# Editing a minibinder against glutathione peroxidase

The target is glutathione peroxidase from Pseudomonadota.

Target sequence: MLKKILVLLITLCTTQAVMSAECPKVLNARLNNLNGDSIDFCDYQGKVILAVNTASYCGNTPQYEALETLFQKYSEKDFVVIGFPANNFGNQEPGSNEDIQDFCQLNYGVSFTMIEKTDVVGPKSNPIFAELQAMTGDSPSWNFHKYLISRDGTHAFSFSSSMNPMNAKLVKQLEQLLQ

Starting binder sequence: QPPLTQAEARKAVQKEFMEANGYDYDGEPDEDDENSPGRMPREVDEEYSKLMQAVWELQKELRQ

In silico complex, binder last:
């Protein structure tokens, strides 16, 4: 009788501990999109995320085309692209949130989530990019730096600003994470 | 023939700039292509940035 009660108590403790999981640090943030709507990044758990710092007036800005293509190709496989407009590099994102939204929609047909303008480097960096830099050891050095984030938010992979989003190395890593 | 849309006109200005500066814009991914738009020197990127910002500001004025 006492031995059966002890085994039952241990079983209950182990199952309860397994059921209690916090949002991973890289996703433990709330930011606004370009419309001012609150985005809880904890809601992205279970999805592979491509996080990209963006600008409207960059030689890399045509990469929006490939980002949209990648998003459309994998969107039904628990994949999202999230754009983070930033003015940190070359002052190439000076506009308002409304200006950025109009630019992306009218020129590139962007349909993936775009966050309101934040810093992506330095002491005022948004918490998502601050943690991505810590996880990977790589900071953005120019507009259109890319990070892939695993479904459970425990791993991240860094890709340079010059790499097109449809590059075979990036797509291979994405497909591995989607398995 | 219908006139170019604003997006088409912007893309034409972009293409003309890239070609005039020795860059071949084709939209294909190529990390090793030094003529890719994403590999332009910073000073060329700055000139491009000012041009494309001016194009966008003009297009916004015309839509009002």
């Amino acid at each position: 009788m006492l031995k059966k009660i002890l085994v039952l108590l241990i079983t209950l403790c182990t199952t309860q501990a397994v059921m209690s999981a916090e949002c991973p640090k890289v996703l433990n943030a709330r930011l606004n999109n370009l419309n001012g709507d609150s985005i809880d990044f904890c809601d992205y758990q279970g999805k592979v995320i491509l996080a990209v710092n963006t600008a409207s007036y960059c030689g890399n800005t045509p990469q929006y085309e490939a980002l949209e293509t990648l998003f459309q190709k994998y969107s039904e496989k628990d994949f999202v692209v999230i754009g983070f407009p930033a003015n940190n590099f070359g002052n190439q994102e000076p506009g308002s949130n409304e200006d950025i939204q109009d630019f992306c929609q009218l020129n590139y047909g962007v349909s993936f989530t775009m966050i309101e303008k934040t810093d992506v480097v330095g002491p005022k960096s948004n918490p998502i990019f601050a943690e991505l830099q810590a996880m990977t050891g790589d900071s953005p050095s120019w507009n259109f730096h890319k990070y892939l984030i695993s479904r459970d938010g425990t791993h991240a992979f860094s890709f340079s600003s010059s790499m097109n989003p449809m590059n075979a190395k990036l797509v291979k890593q994405l497909e591995q994470l989607l398995q | 023939q219908p006139p170019l849309t604003q997006a088409e006109a912007r893309k034409a200005v972009q293409k003309e700039f890239m070609e005039a500066n020795g860059y071949d814009y084709d939209g294909e991914p190529d990390e090793d292509d030094e003529n890719s738009p994403g590999r332009m020197p910073r000073e060329v990127d700055e000139e491009y940035s000012k041009l494309m910002q001016a194009v966008w500001e003009l297009q916004k004025e015309l839509r009002q």

Every structure here, and every gain, loss or tie in binding, is computed rather than measured.

## Trial 1: Gly38Ser/Trp56Phe

The Gly38Ser/Trp56Phe variant is predicted to lose affinity, so the starting design remains the template, the best design so far on which each trial builds. In the binder's second helix, Trp56 lies against target Tyr57, Asp102, Phe103, Leu106 and Asn107 and hydrogen-bonds to Asp99. Phenylalanine, smaller and without a ring NH, loses that bond and no longer reaches Leu106 or Asn107. In the binder's loop, Gly38 only grazes target Asn60 and Ser162, and serine finds no lasting partner. The smaller ring is the likelier cause, though this trial cannot separate the edits.

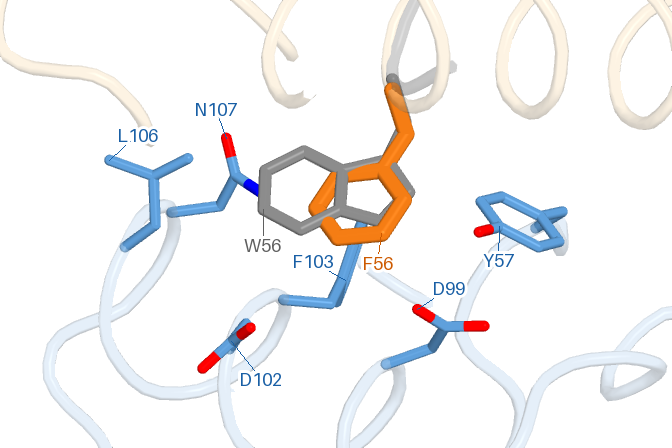
Trp56Phe, with the old side chain in gray, the new one in orange, and target Tyr57, Asp99, Asp102, Phe103, Leu106 and Asn107 in blue. Dashes in these pictures mark polar contacts in a single prediction; a bond that most other predictions lack is treated as absent in the text.

## Trial 2: Gly38Ser/Asp45Ala

By the model's reckoning, Gly38Ser/Asp45Ala binds more strongly than the template, and both edits carry forward. This time Ser38 hydrogen-bonds to target Asn60 and rests against Ser162. In the second helix, Asp45 bonds to target Gln92 and the Gly59 backbone, whereas alanine holds only Gln92, through its own backbone. Binder Asp30 also gains hydrogen bonds to target Asn164 and Asn167, while binder Met40 leaves target Gly59. The loop may be settling into a better position, but neither edit can take the credit alone.

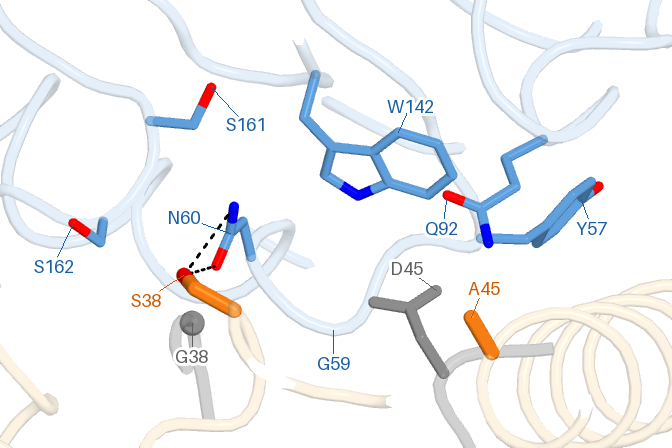
Gly38Ser and Asp45Ala among target residues including Gly59, Asn60, Gln92 and Ser162.

## Trial 3: Trp56Phe

With Trp56Phe alone, predicted binding falls far below the template's. The variant cannot be placed reliably on the target, so its contacts are unknown. The edit is now isolated, which suggests that tryptophan's broad ring, and perhaps its hydrogen bond to target Asp99, matters at the patch around target Tyr57 and Phe103.

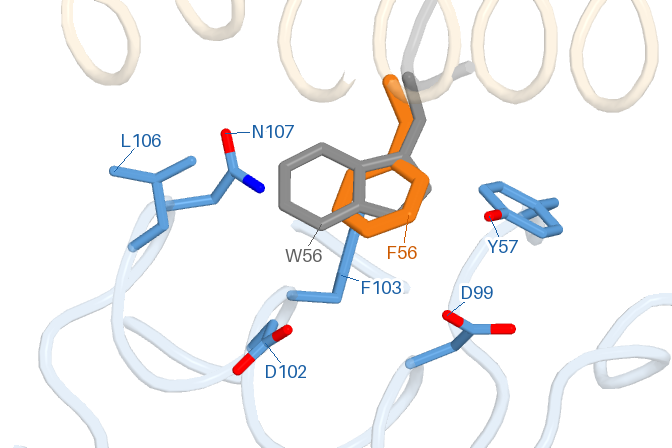
Trp56Phe beside target Tyr57, Asp99, Asp102, Phe103, Leu106 and Asn107.

## Trial 4: Tyr48Ile

Relative to the template, Tyr48Ile is predicted to make a much poorer binder. Tyr48, in the second helix, covers target Cys58 and Gly59, and with isoleucine no dependable complex emerges. Glycine leaves its backbone exposed, and a flat ring probably fits that surface better than a short, branched side chain.

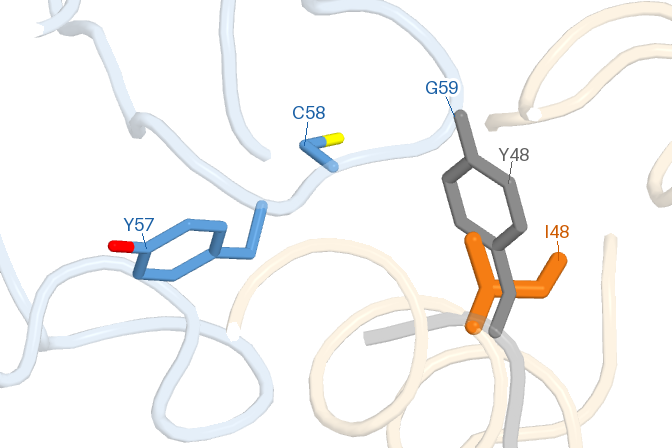
Tyr48Ile beside target Tyr57, Cys58 and Gly59.

## Trial 5: Glu28Asn/Glu31Phe

With Glu28Asn/Glu31Phe, modelled binding deteriorates sharply versus the template. Both positions are in the binder's loop. Asn28 removes a negative charge near target Glu65 but makes no stable contact. Glu31 pairs backbone to backbone with target Ser162, touches Met163 and forms a salt bridge with Lys169. Phenylalanine trades all this for contact with target Pro62, and binder Asp30 lets go of target Asn164. Loosening the loop plausibly outweighs any relief from charge repulsion.

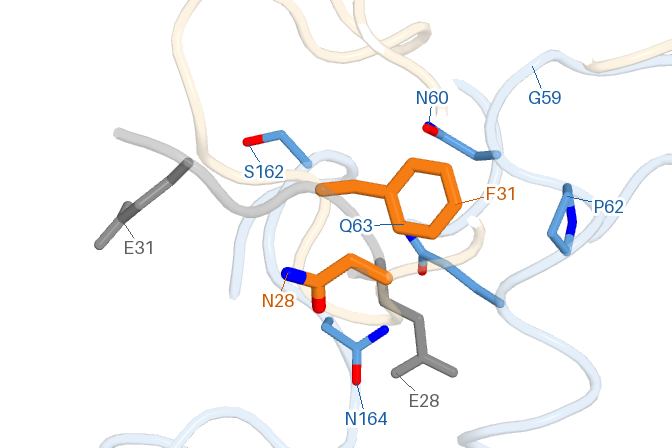
Glu28Asn/Glu31Phe, with the old binder overlaid on the new pose, near target Gly59, Asn60, Pro62, Gln63, Ser162 and Asn164.

## Trial 6: Arg10Lys/Gln53Met

The Arg10Lys/Gln53Met variant is expected to lose much of the template's affinity. Arg10, in the first helix, leans on target Phe103, and Gln53, in the second, on target Tyr57. Lysine keeps the charge and methionine roughly keeps the size, yet the variant has no trustworthy placement. The contacts do not reveal which edit is responsible.

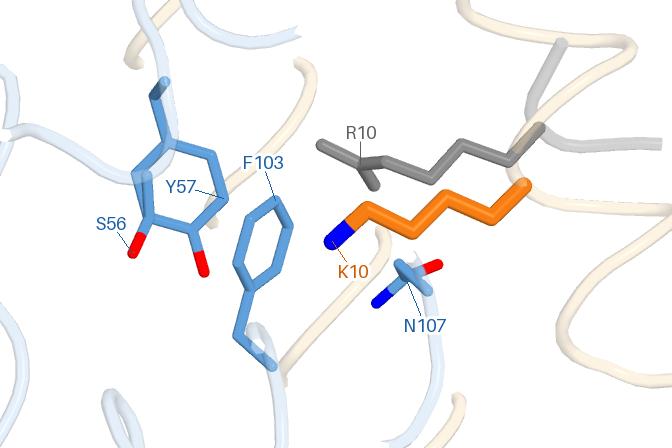
Arg10Lys near target Ser56, Tyr57, Phe103 and Asn107.

## Trial 7: Glu31Ile

The model rates Glu31Ile a far weaker binder than the template. Isoleucine cannot form the salt bridge with target Lys169, and it leaves Ser162 to touch Met166 and make a backbone hydrogen bond to Asn167. The binder shifts, picking up contacts with target Tyr57, Gly59 and Trp142, but its Asp30 loses the bonds to target Asn164 and Asn167. This single edit supports the idea that Glu31 holds the loop in register.

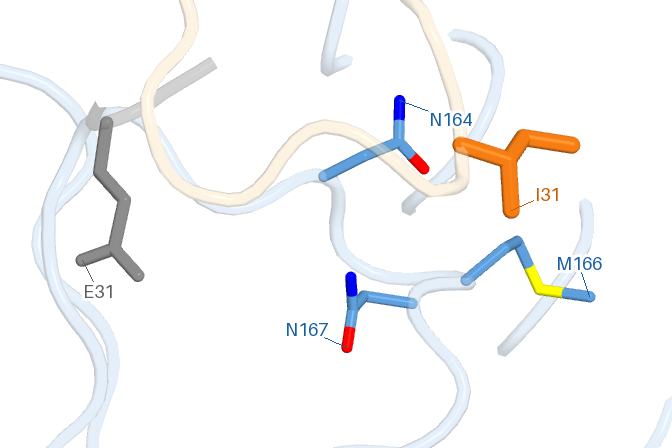
Glu31Ile, with the old binder overlaid on the new pose, near target Asn164, Met166 and Asn167.

## Trial 8: Ser49Ala

Ser49Ala brings predicted binding down from the template's level. In the second helix, Ser49 sits against target Tyr57 and Gln92 and hydrogen-bonds to the Tyr57 backbone. Alanine, lacking the hydroxyl, keeps only Gln92. Binder Glu46 gains contacts with target Gly90 and Asn91, but binder Asp30 again releases target Asn164. Both the missing hydrogen bond and the looser loop may contribute.

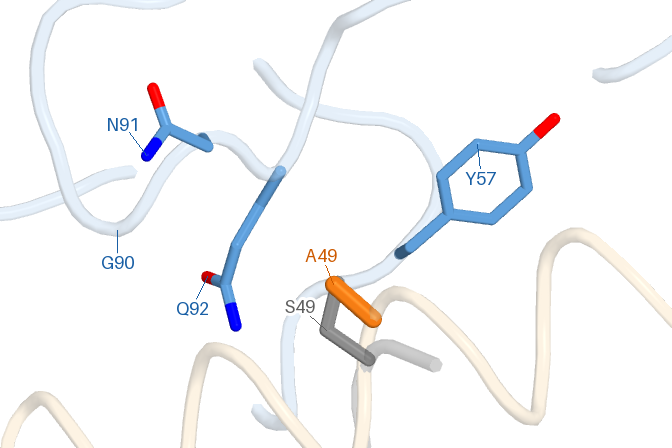
Ser49Ala beside target Tyr57, Gly90, Asn91 and Gln92.

## Trial 9: Arg10Val

Arg10Val gives a roughly equivalent binder in the predictions, and the template stays. Where arginine touches target Phe103, the shorter valine touches Asn107. Binder Lys11 and Gln14 now engage target Tyr108, and target Tyr57 gains binder Tyr48 but loses binder Ser49. The exchanges seem to cancel, suggesting that position 10 can do without a positive charge.

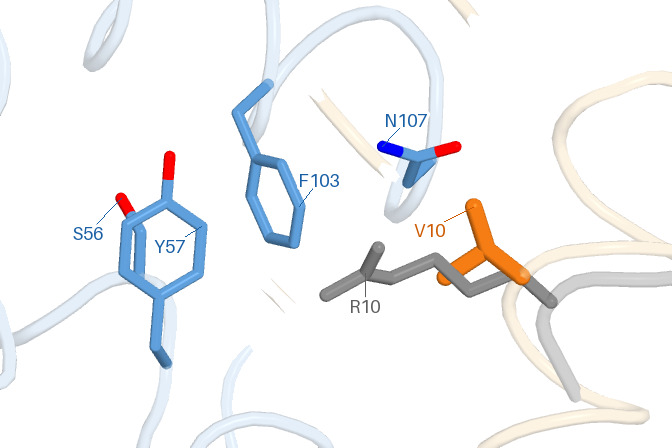
Arg10Val near target Ser56, Tyr57, Phe103 and Asn107.

## Trial 10: Arg10Leu

With Arg10Leu, computed binding improves, and this variant becomes the template. Leucine contacts both target Phe103 and Asn107, where the outgoing template's arginine reaches only Phe103. Next door, binder Lys11 gains a hydrogen bond to the target's Asn107 backbone and contact with Tyr108. The backbone of binder Gly27 also bonds to target Asn164, although binder Trp56 slips off target Leu106. Leucine appears to offer nonpolar bulk at a suitable distance, reaching farther than valine with less flexibility than arginine.

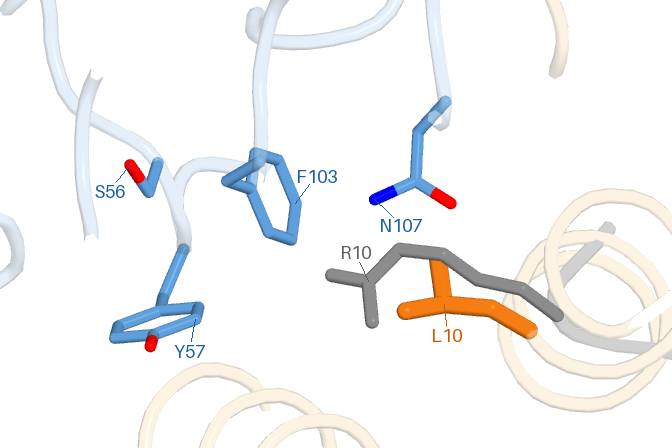
Arg10Leu near target Ser56, Tyr57, Phe103 and Asn107.

## Trial 11: Ser49Ala

On the new template, Ser49Ala is predicted to keep about the same affinity, and it is not adopted. Alanine again retains target Gln92 and loses Tyr57. Binder Glu46 gains target Gly90, while binder Tyr48 loses target Gly59. In this template, however, Ser49 has no hydrogen bond to the target's Tyr57 backbone to give up, and binder Asp30 keeps its contacts. Either difference could explain why the same edit costs less than in trial 8.

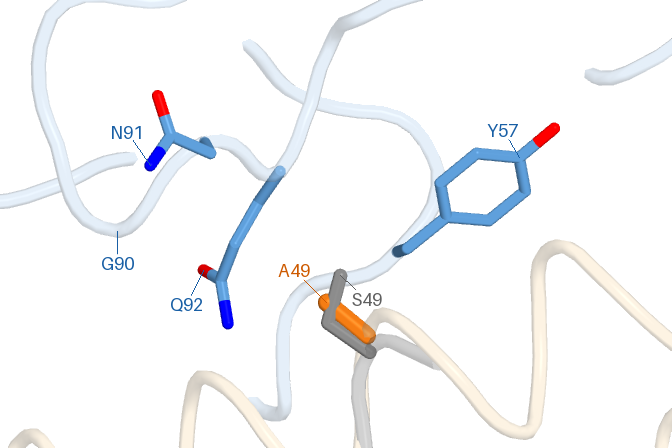
Ser49Ala with target Tyr57, Gly90, Asn91 and Gln92.

## Trial 12: Gly27Ser/Ser49Asp

By the model's estimate, Gly27Ser/Ser49Asp binds far more weakly than the template. Before the edits, the loop's Gly27 bonds through its backbone to target Asn164, and Ser49 nestles against target Tyr57 and Gln92. Afterward, no convincing bound arrangement appears. Serine might restrict a loop shape that glycine allows, or aspartate might bury a charge without a partner, but the effects cannot be separated.

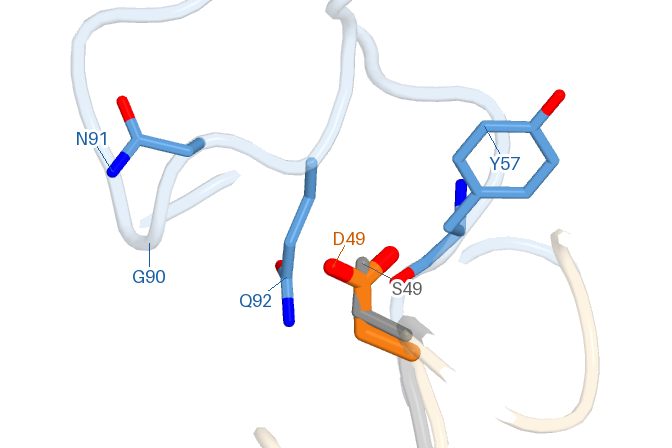
Ser49Asp beside target Tyr57, Gly90, Asn91 and Gln92.

## Trial 13: Lys11Tyr/Gln53Ile

Lys11Tyr/Gln53Ile sends predicted binding steeply down from the template. In the first helix, Lys11 forms a salt bridge with target Glu65, bonds to the Asn107 backbone and touches Tyr108, while binder Gln53 rests on target Tyr57. The variant's position is too uncertain to read new contacts. Tyrosine cannot supply lysine's charge, which is a plausible cause, though the branched isoleucine may also fit poorly.

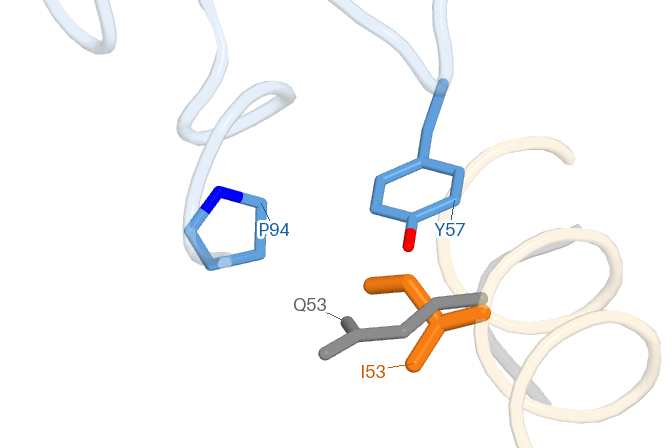
Gln53Ile beside target Tyr57 and Pro94.

## Trial 14: Asp30Tyr/Gln53Trp

Compared with the template, Asp30Tyr/Gln53Trp is modelled as a much poorer binder. Trp53 keeps glutamine's contact with target Tyr57 and adds Pro94. In the loop, however, Asp30's hydrogen bonds to target Asn164 and Asn167 vanish, and tyrosine finds no steady replacement. Binder Pro29 and Glu31 also lose their bonds to target Asn164 and Ser162, respectively. The losses cluster in the loop, pointing toward Asp30Tyr without isolating it.

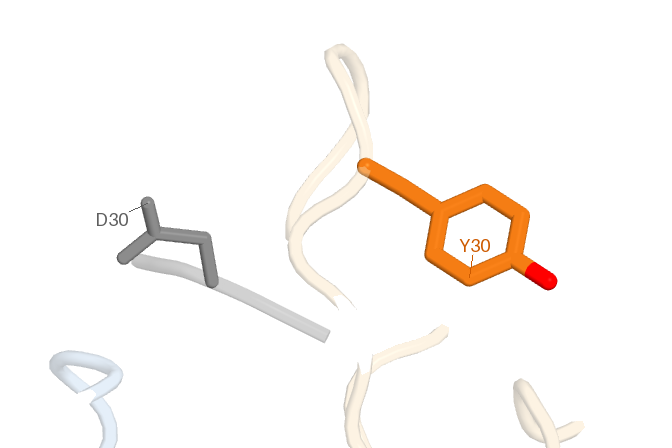
Asp30Tyr, with the old binder overlaid on the new pose and no target residue close enough to draw.

## Trial 15: Met52Asp

With Met52Asp, predicted binding deteriorates greatly, and the template stands. Met52, in the second helix, lies against target Tyr57, and the aspartate variant yields no reliable complex. A short, charged side chain is probably a poor substitute for methionine against an aromatic ring, and aspartate also tends to destabilize helices.

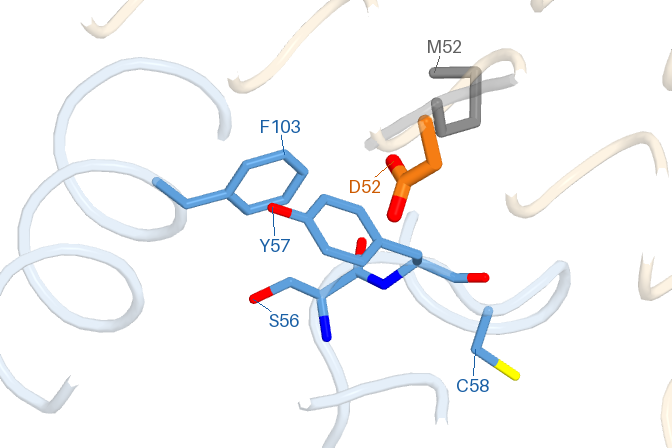
Met52Asp, with the variant overlaid on the earlier design's pose, near target Ser56, Tyr57, Cys58 and Phe103.

## What this target wants from a binder

The best design overall is Arg10Leu/Gly38Ser/Asp45Ala, from trial 10. It is predicted to bind far better than the start, with a confidently modelled interface.

Final binder sequence: QPPLTQAEALKAVQKEFMEANGYDYDGEPDEDDENSPSRMPREVAEEYSKLMQAVWELQKELRQ

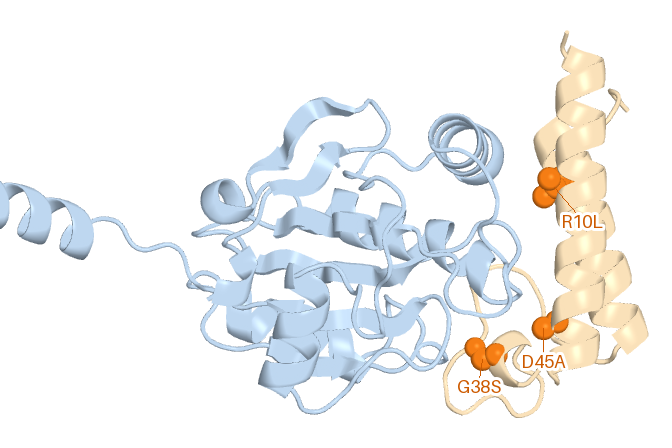
The final complex, with the target in pale blue, the binder in pale orange and the Arg10Leu/Gly38Ser/Asp45Ala side chains as orange spheres.

In the binder's second helix, the predictions favor aromatic and nonpolar side chains around target Tyr57: Tyr48 extending over Cys58 and Gly59, Met52 alongside, and Trp56 reaching Phe103. Small residues suit binder positions 45 and 49, with serine the safer choice at 49. Binder Gln53 is only ever edited with another position, so its own preference is unresolved.

In the first helix, they favor leucine at position 10, against target Phe103 and Asn107, and support keeping binder Lys11 opposite target Glu65. In the loop, they favor polar partners: binder Asp30 for target Asn164 and Asn167, binder Glu31 for target Ser162 and Lys169, and binder Ser38, introduced together with Ala45, for target Asn60.

The predictions argue against shrinking the binder's rings at 48 and 56, placing aspartate at 52 and possibly 49, and exchanging the loop's acidic anchors for hydrophobic or aromatic side chains.